The starting design was a 238-residue antibody Fv directed at a DUF2087 domain-containing protein from Spirochaetota. Every structure and binding outcome here was computed rather than measured.

Target: MTFMENVENLKTIVNSDGIIIRWPKKKEEKRAVLEYLITKFEKGCKYSELEVNLIIKKWHSFGDHSLLRRELYDAFLMDRSPDCSEYWVHETE

Starting design: VH: QVQLVQSGAEVKKPGASVKVSCKASGYTFDDHAIHWVRQAPGQGLEWMGTIYLTRGEANYAQKFQGRVSMTRDTSTSTVYMELSSLRYEDTAVYYCARDGGYDDSGNYGISTGALAYWGQGTLVTVSS VL: QSVLTQPASVSGSPGQSITISCTGTSSDILLFDYVSWYQQHPGKAPKLMIYEVSKRPSGVSSRFSGSKSGNTASLTISGLQAEDEADYYCFSDLVNDKYVFGGGTKLTVL

The two are predicted to dock like this:
């Protein structure tokens, strides 16, 4: 999927303030949302679970930060320590 | 107008279960999480759990894990909280509350994690 | 588990300002960017007064303000009035996607 197609897919899911307003049904739309959401995190920084939650809460409106946090991990966009005490943006080799 | 209307008061014996309903109206039901909060007589507010309507799953306070179940019926815009193995200390008013977030009008919203709208409360009395 | 600590009671005279504190004492509670405050009159459901530390919902008087410093959030009520006599609760995130209320503060207007 091209960059322009990803932008088009987000137009109905992310409002003019940059807030994710729904969790889409389609797999490609889910991926686009998550790729947008990960841009709100700084590479090379470590976050506690609470800090991750606070950032996610800023950028979505449907009240399910735990879903979005898990989806970022499952999509290999965000890594975590085994005890979930630290999270960080996934670094590609 | 956002409204949360709860079922009526209940009297239960120790060891029984209670199921409290919370019917939502005035907004898109699936777009907001619902929290359950209780308050024993003369005591403070206690968060019990959250049901996430995006996926129909719930996260419970550790204290209630194993005794509480939160569910939804999308066709009636209703959430339910069921508390089992009731004890005398479960006597309380039980509230449902809608999580914040943007409303259906697309106007200014209240952040997620704030309890913007509350039901009227349901008194559950546990006595022998 | 972490606890949000509030004073059990505070009091003030009409026209004065009072402040109610809410202190997180554990790493299980993050810095208070999303603290909210609730007012509860006897026999009534709680009412949201402040969210995101300092924001007021539509219809809440500007006499109510919120702030934070370090691990302490504060609710300030200026121009105290008799109807402000109520219980006040702070509410915040915990680890493992949980939430917690503070113990509550009874405000008496003398």
């Amino acid at each position: 999927m091209t960059f322009m197609e990803n932008v088009e897919n987000l137009k109905t899911i992310v409002n003019s303030d940059g807030i994710i307003i729904r969790w889409p049904k389609k797999k490609e739309e889910k991926r686009a949302v998550l790729e947008y959401l990960i841009t709100k995190f700084e590479k090379g920084c470590k976050y506690s679970e609470l800090e991750v939650n606070l950032i996610i809460k800023k950028w979505h409106s449907f009240g399910d930060h735990s879903l979005l946090r898990r989806e970022l991990y499952d999509a290999f966009l965000m890594d975590r320590s085994p005890d979930c005490s630290e999270y960080w943006v996934h670094e590609t080799e | 107008q956002v409204q949360l209307v709860q079922s009526g008061a209940e009297v239960k014996k120790p060891g029984a279960s209670v199921k409290v309903s919370c019917k939502a109206s005035g907004y898109t039901f699936d777009d907001h999480a619902i929290h359950w909060v209780r308050q024993a007589p003369g005591q403070g507010l206690e968060w019990m759990g959250t049901i996430y309507l995006t996926r129909g799953e719930a996260n419970y306070a550790q204290k209630f894990q194993g005794r509480v179940s939160m569910t939804r019926d999308t066709s009636t815009s209703t959430v339910y909280m069921e508390l089992s193995s009731l004890r005398y200390e479960d006597t309380a008013v039980y509230y449902c509350a809608r999580d914040g977030g943007y409303d259906d009008s697309g106007n200014y919203g209240i952040s997620t994690g704030a309890l913007a709208y509350w039901g009227q409360g349901t008194l559950v009395t546990v006595s022998s | 588990q972490s606890v949000l600590t509030q004073p059990a009671s505070v009091s003030g005279s009409p026209g004065q300002s009072i402040t109610i504190s809410c202190t997180g004492t554990s790493s299980d509670i993050l810095l208070f960017d999303y603290v909210s405050w609730y007012q509860q009159h006897p026999g009534k459901a709680p009412k949201l007064m402040i969210y995101e530390v300092s924001k007021r919902p539509s219809g809440v008087s500007s006499r109510f303000s919120g702030s934070k410093s370090g691990n302490t959030a504060s609710l300030t009520i200026s121009g105290l009035q008799a109807e402000d006599e109520a219980d006040y609760y702070c509410f915040s995130d915990l680890v493992n996607d949980k939430y917690v209320f503070g113990g509550g503060t009874k405000l008496t207007v003398l």

Residues are numbered sequentially along each chain, not by an antibody scheme. The light-chain loops lay along a target helix bearing Leu50, Leu54, Lys57 and Lys58, with light-chain Asp93 forming a salt bridge to Lys57. The heavy chain covered the adjoining target loop, Ser61 to Asp64, where heavy-chain Thr54 and Arg55 both engaged Asp64.

## Variant 1: light-chain 33 and 95

When light-chain p.Asp33Tyr and p.Val95Leu were introduced, predicted binding improved. In CDR-L1, Asp33 had made no steady contact, whereas tyrosine reached the target's Leu54. In CDR-L3, Val95 had rested on target Leu50, while the longer leucine packed against Leu54 and Lys57, its backbone hydrogen-bonding to Asn53. Better coverage of hydrophobic Leu54 probably helped, though the credit could not be divided. This became the working design.

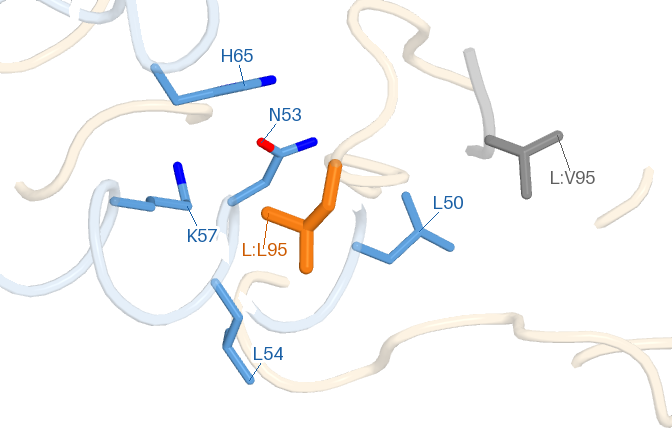
Light-chain p.Val95Leu near target Leu50, Asn53, Leu54 and Lys57, with the old binder laid onto the new pose (old side chain gray, new orange, target residues blue). These views use one predicted model apiece and draw its polar contacts as dashes; the text goes by what most predictions agree on, which may be fewer bonds.

## Variant 2: heavy-chain 101 and light-chain 33

With heavy-chain p.Gly101Ala and light-chain p.Tyr33Ile, predicted engagement of the target waned. Isoleucine still packed on target Leu54, but alanine lost the glycine's faint contact with Ser61. Next door in CDR-H3, heavy-chain Tyr102 left target Ile19 and Ser61, hinting that the added methyl disturbed the loop. Either mutation could have been responsible, and neither was kept.

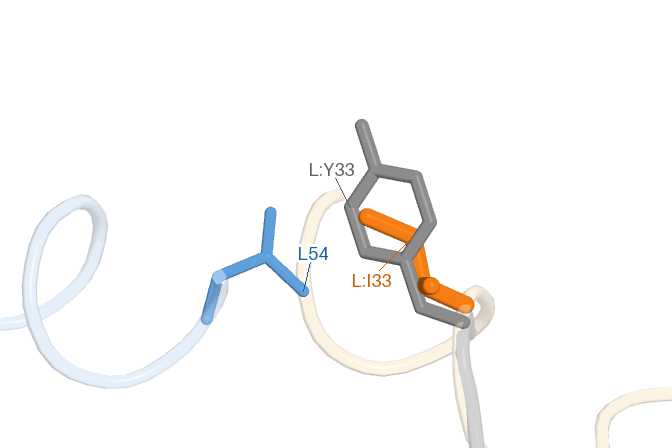
Light-chain p.Tyr33Ile beside target Leu54.

## Variant 3: heavy-chain 52

Should heavy-chain p.Tyr52Ala be adopted, the prediction ran, the target would be held far more tightly. This CDR-H2 tyrosine had pressed against target Gly63 and Asp64, and alanine touched only Asp64. Light-chain Tyr99 gained a hydrogen bond to target Lys57 as heavy-chain Thr112 lost its own. The contacts alone did not explain so large a gain, but the ring may have crowded the target loop. Alanine was carried forward.

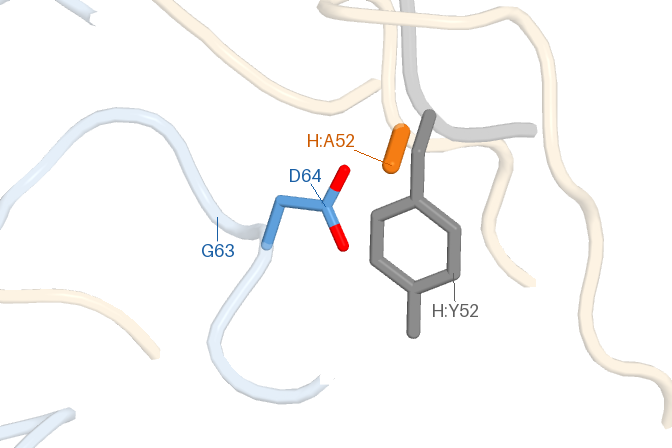
Heavy-chain p.Tyr52Ala beside target Gly63 and Asp64.

## Variant 4: light-chain 95

Following light-chain p.Leu95Asn, the complex showed impaired binding in the model. Leucine's packing on target Leu54 and Lys57 and its backbone bond to Asn53 disappeared, leaving asparagine just grazing Leu50. A polar amide seemed a poor partner for a leucine and a lysine's hydrocarbon stem, so Leu95 stayed.

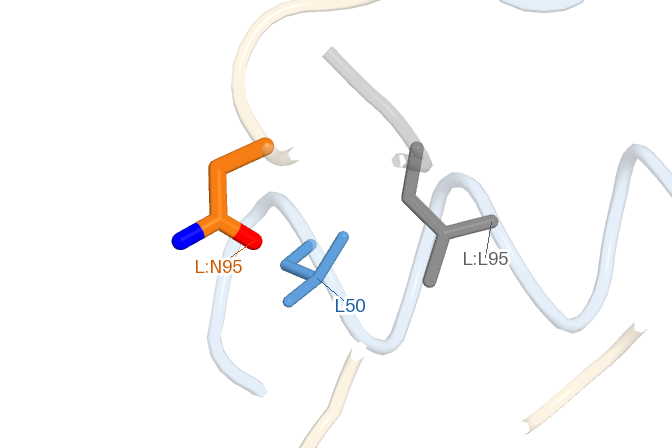
Light-chain p.Leu95Asn near target Leu50, with the old binder laid onto the new pose.

## Variant 5: heavy-chain 111 and light-chain 34

Next came heavy-chain p.Ser111Thr and light-chain p.Tyr34Phe, and the predicted outcome was an improvement. In CDR-H3, serine had only brushed target Lys57. Threonine, one methyl larger, packed against Ile19, Lys58 and His60 and hydrogen-bonded to the Lys57 backbone. In CDR-L1, phenylalanine gave up tyrosine's bonds to the backbone of target Leu54 and Lys58 but packed on both, as well as Lys57. The added packing plausibly outweighed the lost bonds, and both mutations entered the working design.

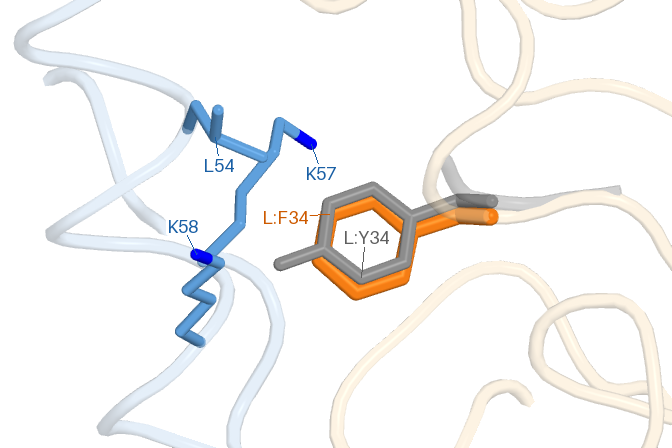
Light-chain p.Tyr34Phe against target Leu54, Lys57 and Lys58.

## Variant 6: heavy-chain 112 and light-chain 33

Heavy-chain p.Thr112Arg with light-chain p.Tyr33Lys was flagged for a large predicted affinity loss. Arginine kept threonine's packing on target Lys57 and added bonds to the backbone of Lys57 and His60, but neighbouring heavy-chain Thr111 lost its backbone bond and its Lys58 contact. Both light-chain Lys33 and Phe34 came away from target Leu54. Two new positive charges near a lysine-bearing helix may have compounded the lost packing. The pair was dropped.

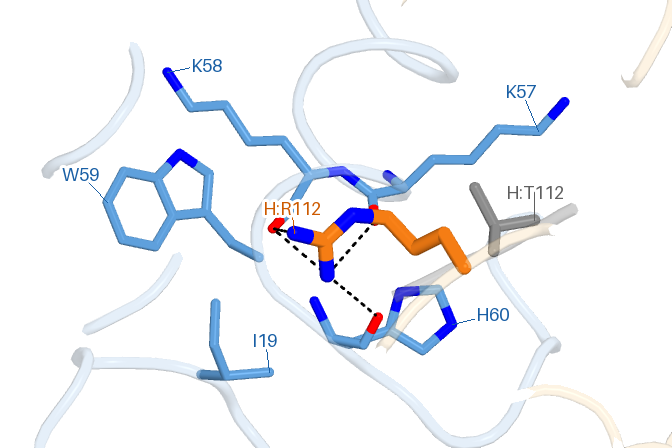
Heavy-chain p.Thr112Arg among target Ile19, Lys57, Lys58, Trp59 and His60.

## Variant 7: heavy-chain 30

When heavy-chain p.Asp30Gly was introduced, predicted binding was essentially unchanged. Aspartate and glycine alike only skimmed target Phe62, suggesting that this CDR-H1 side chain contributed little. The working design kept Asp30.

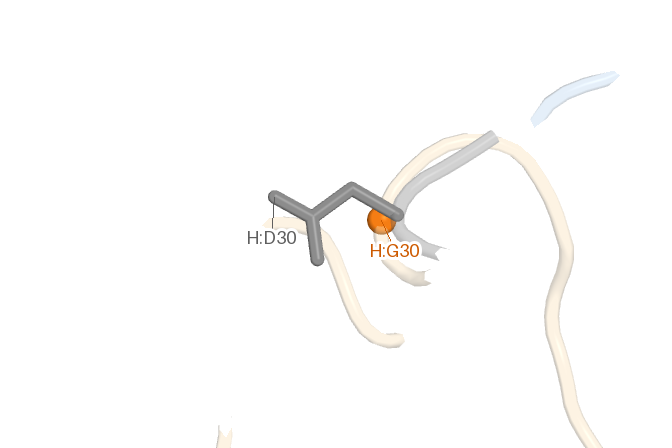
Heavy-chain p.Asp30Gly, with no target residue close enough to be drawn.

## Variant 8: light-chain 33 and 34

Light-chain p.Tyr33Asp and p.Phe34Tyr restored two starting residues, and predicted engagement fell sharply. Aspartate lost the contact with target Leu54, while tyrosine retained Leu54 but not Lys57 or Lys58. A salt bridge gained between heavy-chain Asp31 and target Arg22 did not compensate. The result supported keeping Tyr33 and Phe34 together, without showing which mattered more.

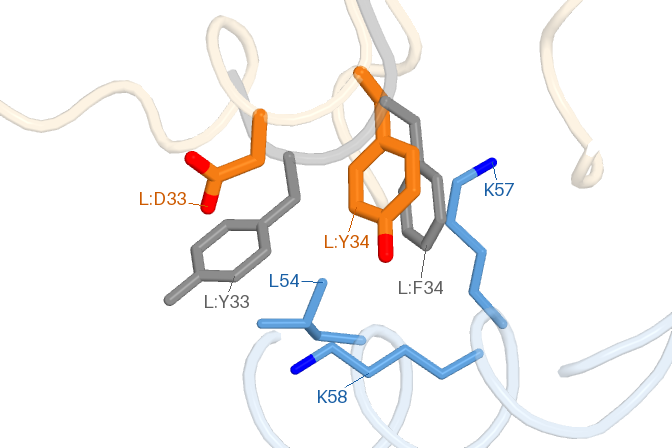
Light-chain p.Tyr33Asp and p.Phe34Tyr beside target Leu54, Lys57 and Lys58.

## Variant 9: light-chain 97 and 99

With light-chain p.Asp97Ser and p.Tyr99Phe, the target was expected to be held about equally tightly. In CDR-L3, serine traded aspartate's hydrogen bond to target His65 for faint contact with His65 and Ser66. Either ring at position 99 only grazed target Lys57. The His65 bond thus looked dispensable, though neither mutation was adopted.

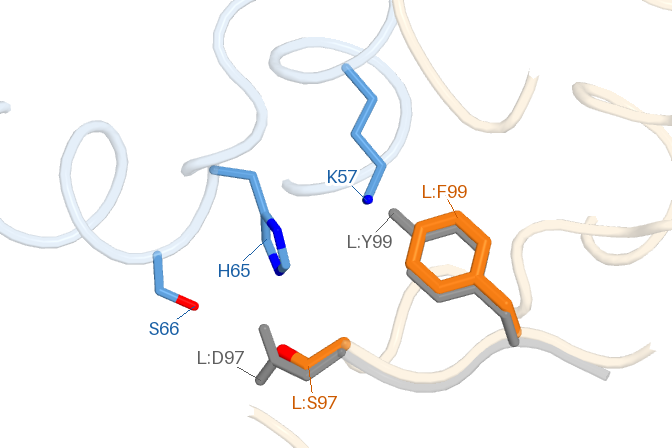
Light-chain p.Asp97Ser and p.Tyr99Phe near target Lys57, His65 and Ser66.

## Variant 10: heavy-chain 55 and light-chain 33

Following heavy-chain p.Arg55Tyr and light-chain p.Tyr33Phe, modelled binding was severely impaired. Tyrosine at 55 kept the packing on target Leu67, escaped the like charge of Arg70 and bonded to Trp23 and Lys30, but it forfeited the salt bridge to Asp64. Heavy-chain Thr111 also loosened its grip. Since light-chain Phe33 still packed on target Leu54, the lost bridge was the likelier, though unproven, cause. Both mutations were discarded.

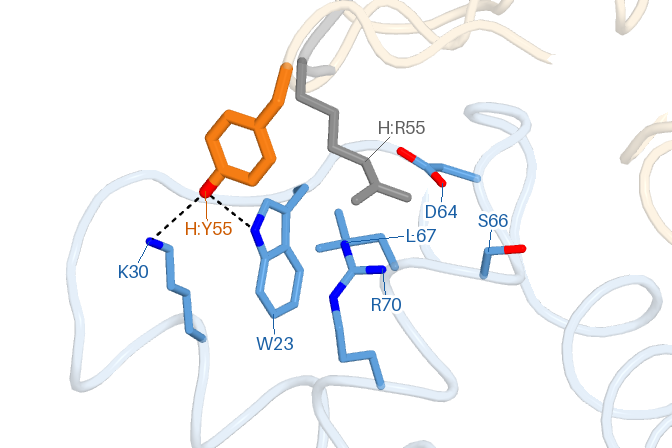
Heavy-chain p.Arg55Tyr among target Trp23, Lys30, Asp64, Leu67 and Arg70.

## Variant 11: heavy-chain 54

The next mutation was heavy-chain p.Thr54Trp, and the computed outcome was a decline in binding. This CDR-H2 threonine had packed on target Phe62 and hydrogen-bonded to Asp64. Tryptophan surrendered both to lean on target Trp23. A compact hydroxyl-bearing side chain apparently suited the loop better, and Thr54 remained.

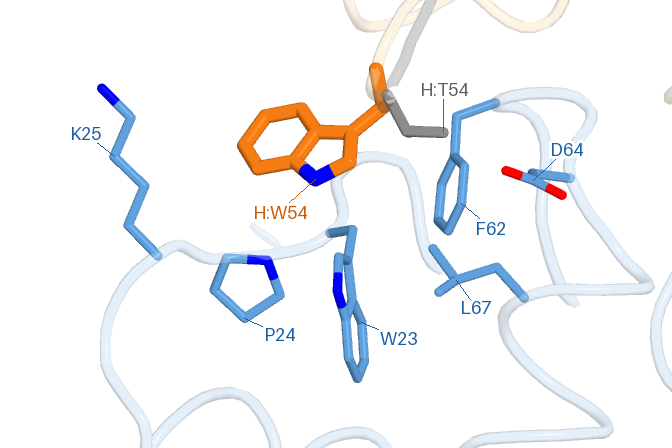
Heavy-chain p.Thr54Trp near target Trp23, Phe62 and Asp64.

## Variant 12: light-chain 99

On its own, light-chain p.Tyr99Phe was flagged as making little difference to predicted affinity. The ring remained at the fringe of target Lys57 with or without its hydroxyl, consistent with variant 9. Tyrosine was retained.

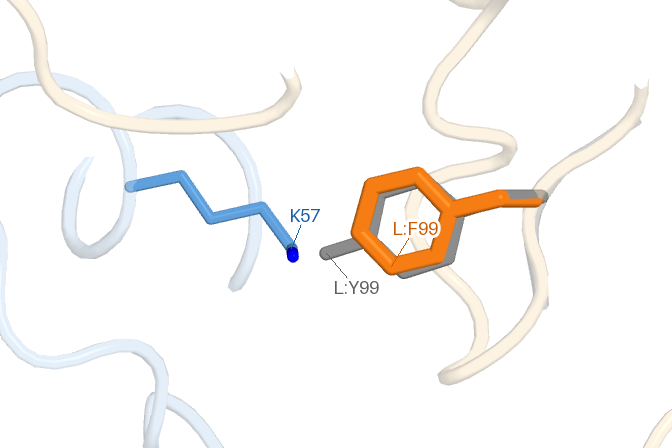
Light-chain p.Tyr99Phe near target Lys57.

## Variant 13: light-chain 28

When light-chain p.Asp28Glu was introduced, computed binding stayed about the same. The CDR-L1 aspartate had scarcely reached target Leu50, and the longer glutamate found no steady partner. There was seemingly little to lose here, and the mutation was not kept.

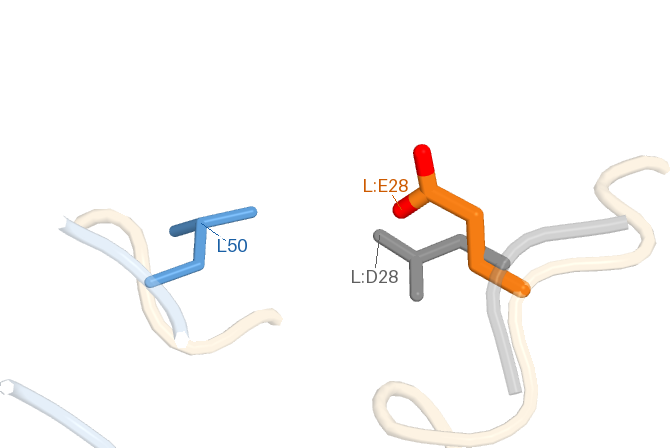
Light-chain p.Asp28Glu near target Leu50.

## Variant 14: light-chain 30 and 34

With light-chain p.Leu30Val and p.Phe34Leu, predicted engagement waned dramatically. Valine lost leucine's glancing contacts with target Leu50, Glu51 and Leu54. Leucine at 34 held Leu54 and Lys57 but no longer packed on Lys58. Shrinking both CDR-L1 side chains probably left the helix less well covered, despite new contacts from heavy-chain Thr112. The working design stood.

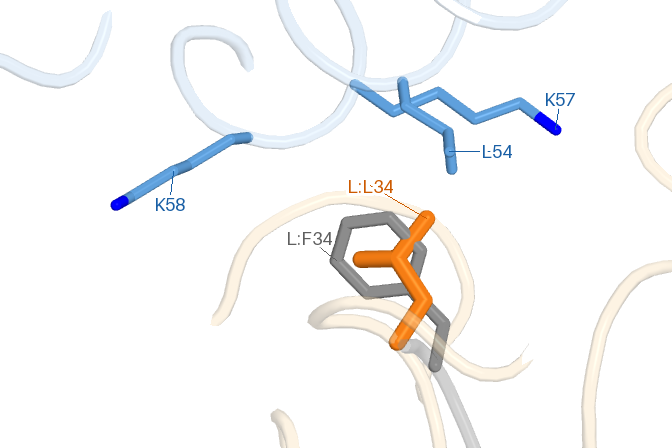
Light-chain p.Phe34Leu beside target Leu54, Lys57 and Lys58.

## Variant 15: heavy-chain 52 and light-chain 97

With heavy-chain p.Ala52Asn and light-chain p.Asp97Tyr, the target was expected to be held far more weakly. Alanine had touched target Asp64 and aspartate had bonded to His65, but the variant could not be placed reliably, so its contacts were unknown. Extra bulk on either side of these neighbouring target residues may have prevented a fit. Neither mutation went forward.

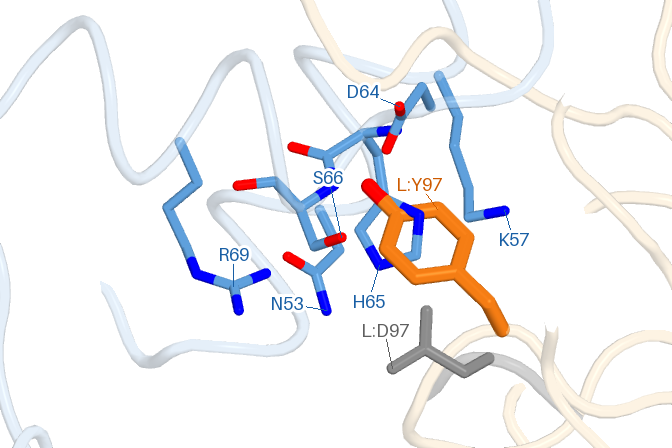
Light-chain p.Asp97Tyr laid onto the earlier design's pose, near target Asn53, Lys57, Asp64, His65, Ser66 and Arg69.

## Variant 16: heavy-chain 31 and 32

Following heavy-chain p.Asp31Asn and p.His32Phe, the complex showed roughly unchanged predicted binding. Asparagine exchanged aspartate's packing on target Arg22 for several faint contacts, and phenylalanine, like histidine, only brushed Ser61 and Phe62. This stretch of CDR-H1 appeared peripheral, and the pair was not adopted.

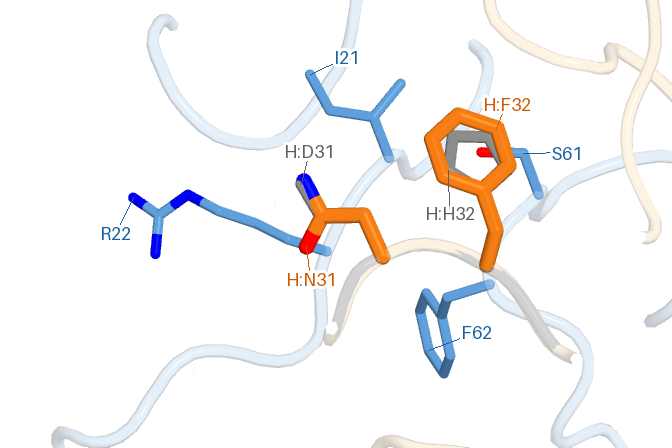
Heavy-chain p.Asp31Asn and p.His32Phe near target Ile21, Arg22, Ser61 and Phe62.

## What the target wants

The best design overall was variant 5, with a confidently modelled interface and far better predicted binding than the start. It carried heavy-chain p.Tyr52Ala and p.Ser111Thr, and light-chain p.Asp33Tyr, p.Tyr34Phe and p.Val95Leu.

Final design: VH: QVQLVQSGAEVKKPGASVKVSCKASGYTFDDHAIHWVRQAPGQGLEWMGTIALTRGEANYAQKFQGRVSMTRDTSTSTVYMELSSLRYEDTAVYYCARDGGYDDSGNYGITTGALAYWGQGTLVTVSS VL: QSVLTQPASVSGSPGQSITISCTGTSSDILLFYFVSWYQQHPGKAPKLMIYEVSKRPSGVSSRFSGSKSGNTASLTISGLQAEDEADYYCFSDLLNDKYVFGGGTKLTVL

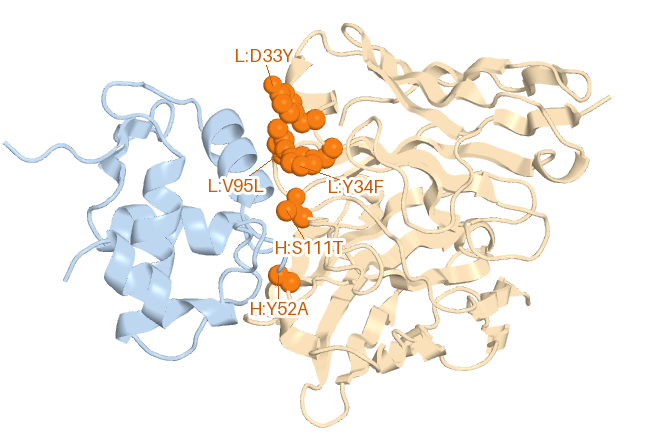
The whole final complex, with the target pale blue, the binder pale orange and side chains that differ from the start as orange spheres.

Along the target's Leu54, Lys57 and Lys58, the predictions favored hydrophobic cover from light-chain Tyr33, Phe34 and Leu95, with heavy-chain Thr111 tucked alongside. Light-chain Asp93 supplied a complementary charge to Lys57, though it was never varied. Around target Asp64, they favored a small alanine at heavy-chain 52, a compact hydrogen-bonding threonine at 54 and, on the evidence of a paired mutation, a salt-bridging arginine at 55.

Heavy-chain 30 to 32 and light-chain 28 and 99 tolerated the substitutions tried, as did light-chain 97 with serine. The predictions argued against bulk at heavy-chain 52 or 54 and a polar amide at light-chain 95. Less certainly, since these mutations came in pairs, they also argued against charge at light-chain 33 or heavy-chain 112, smaller side chains at light-chain 30 and 34, and a large ring at light-chain 97.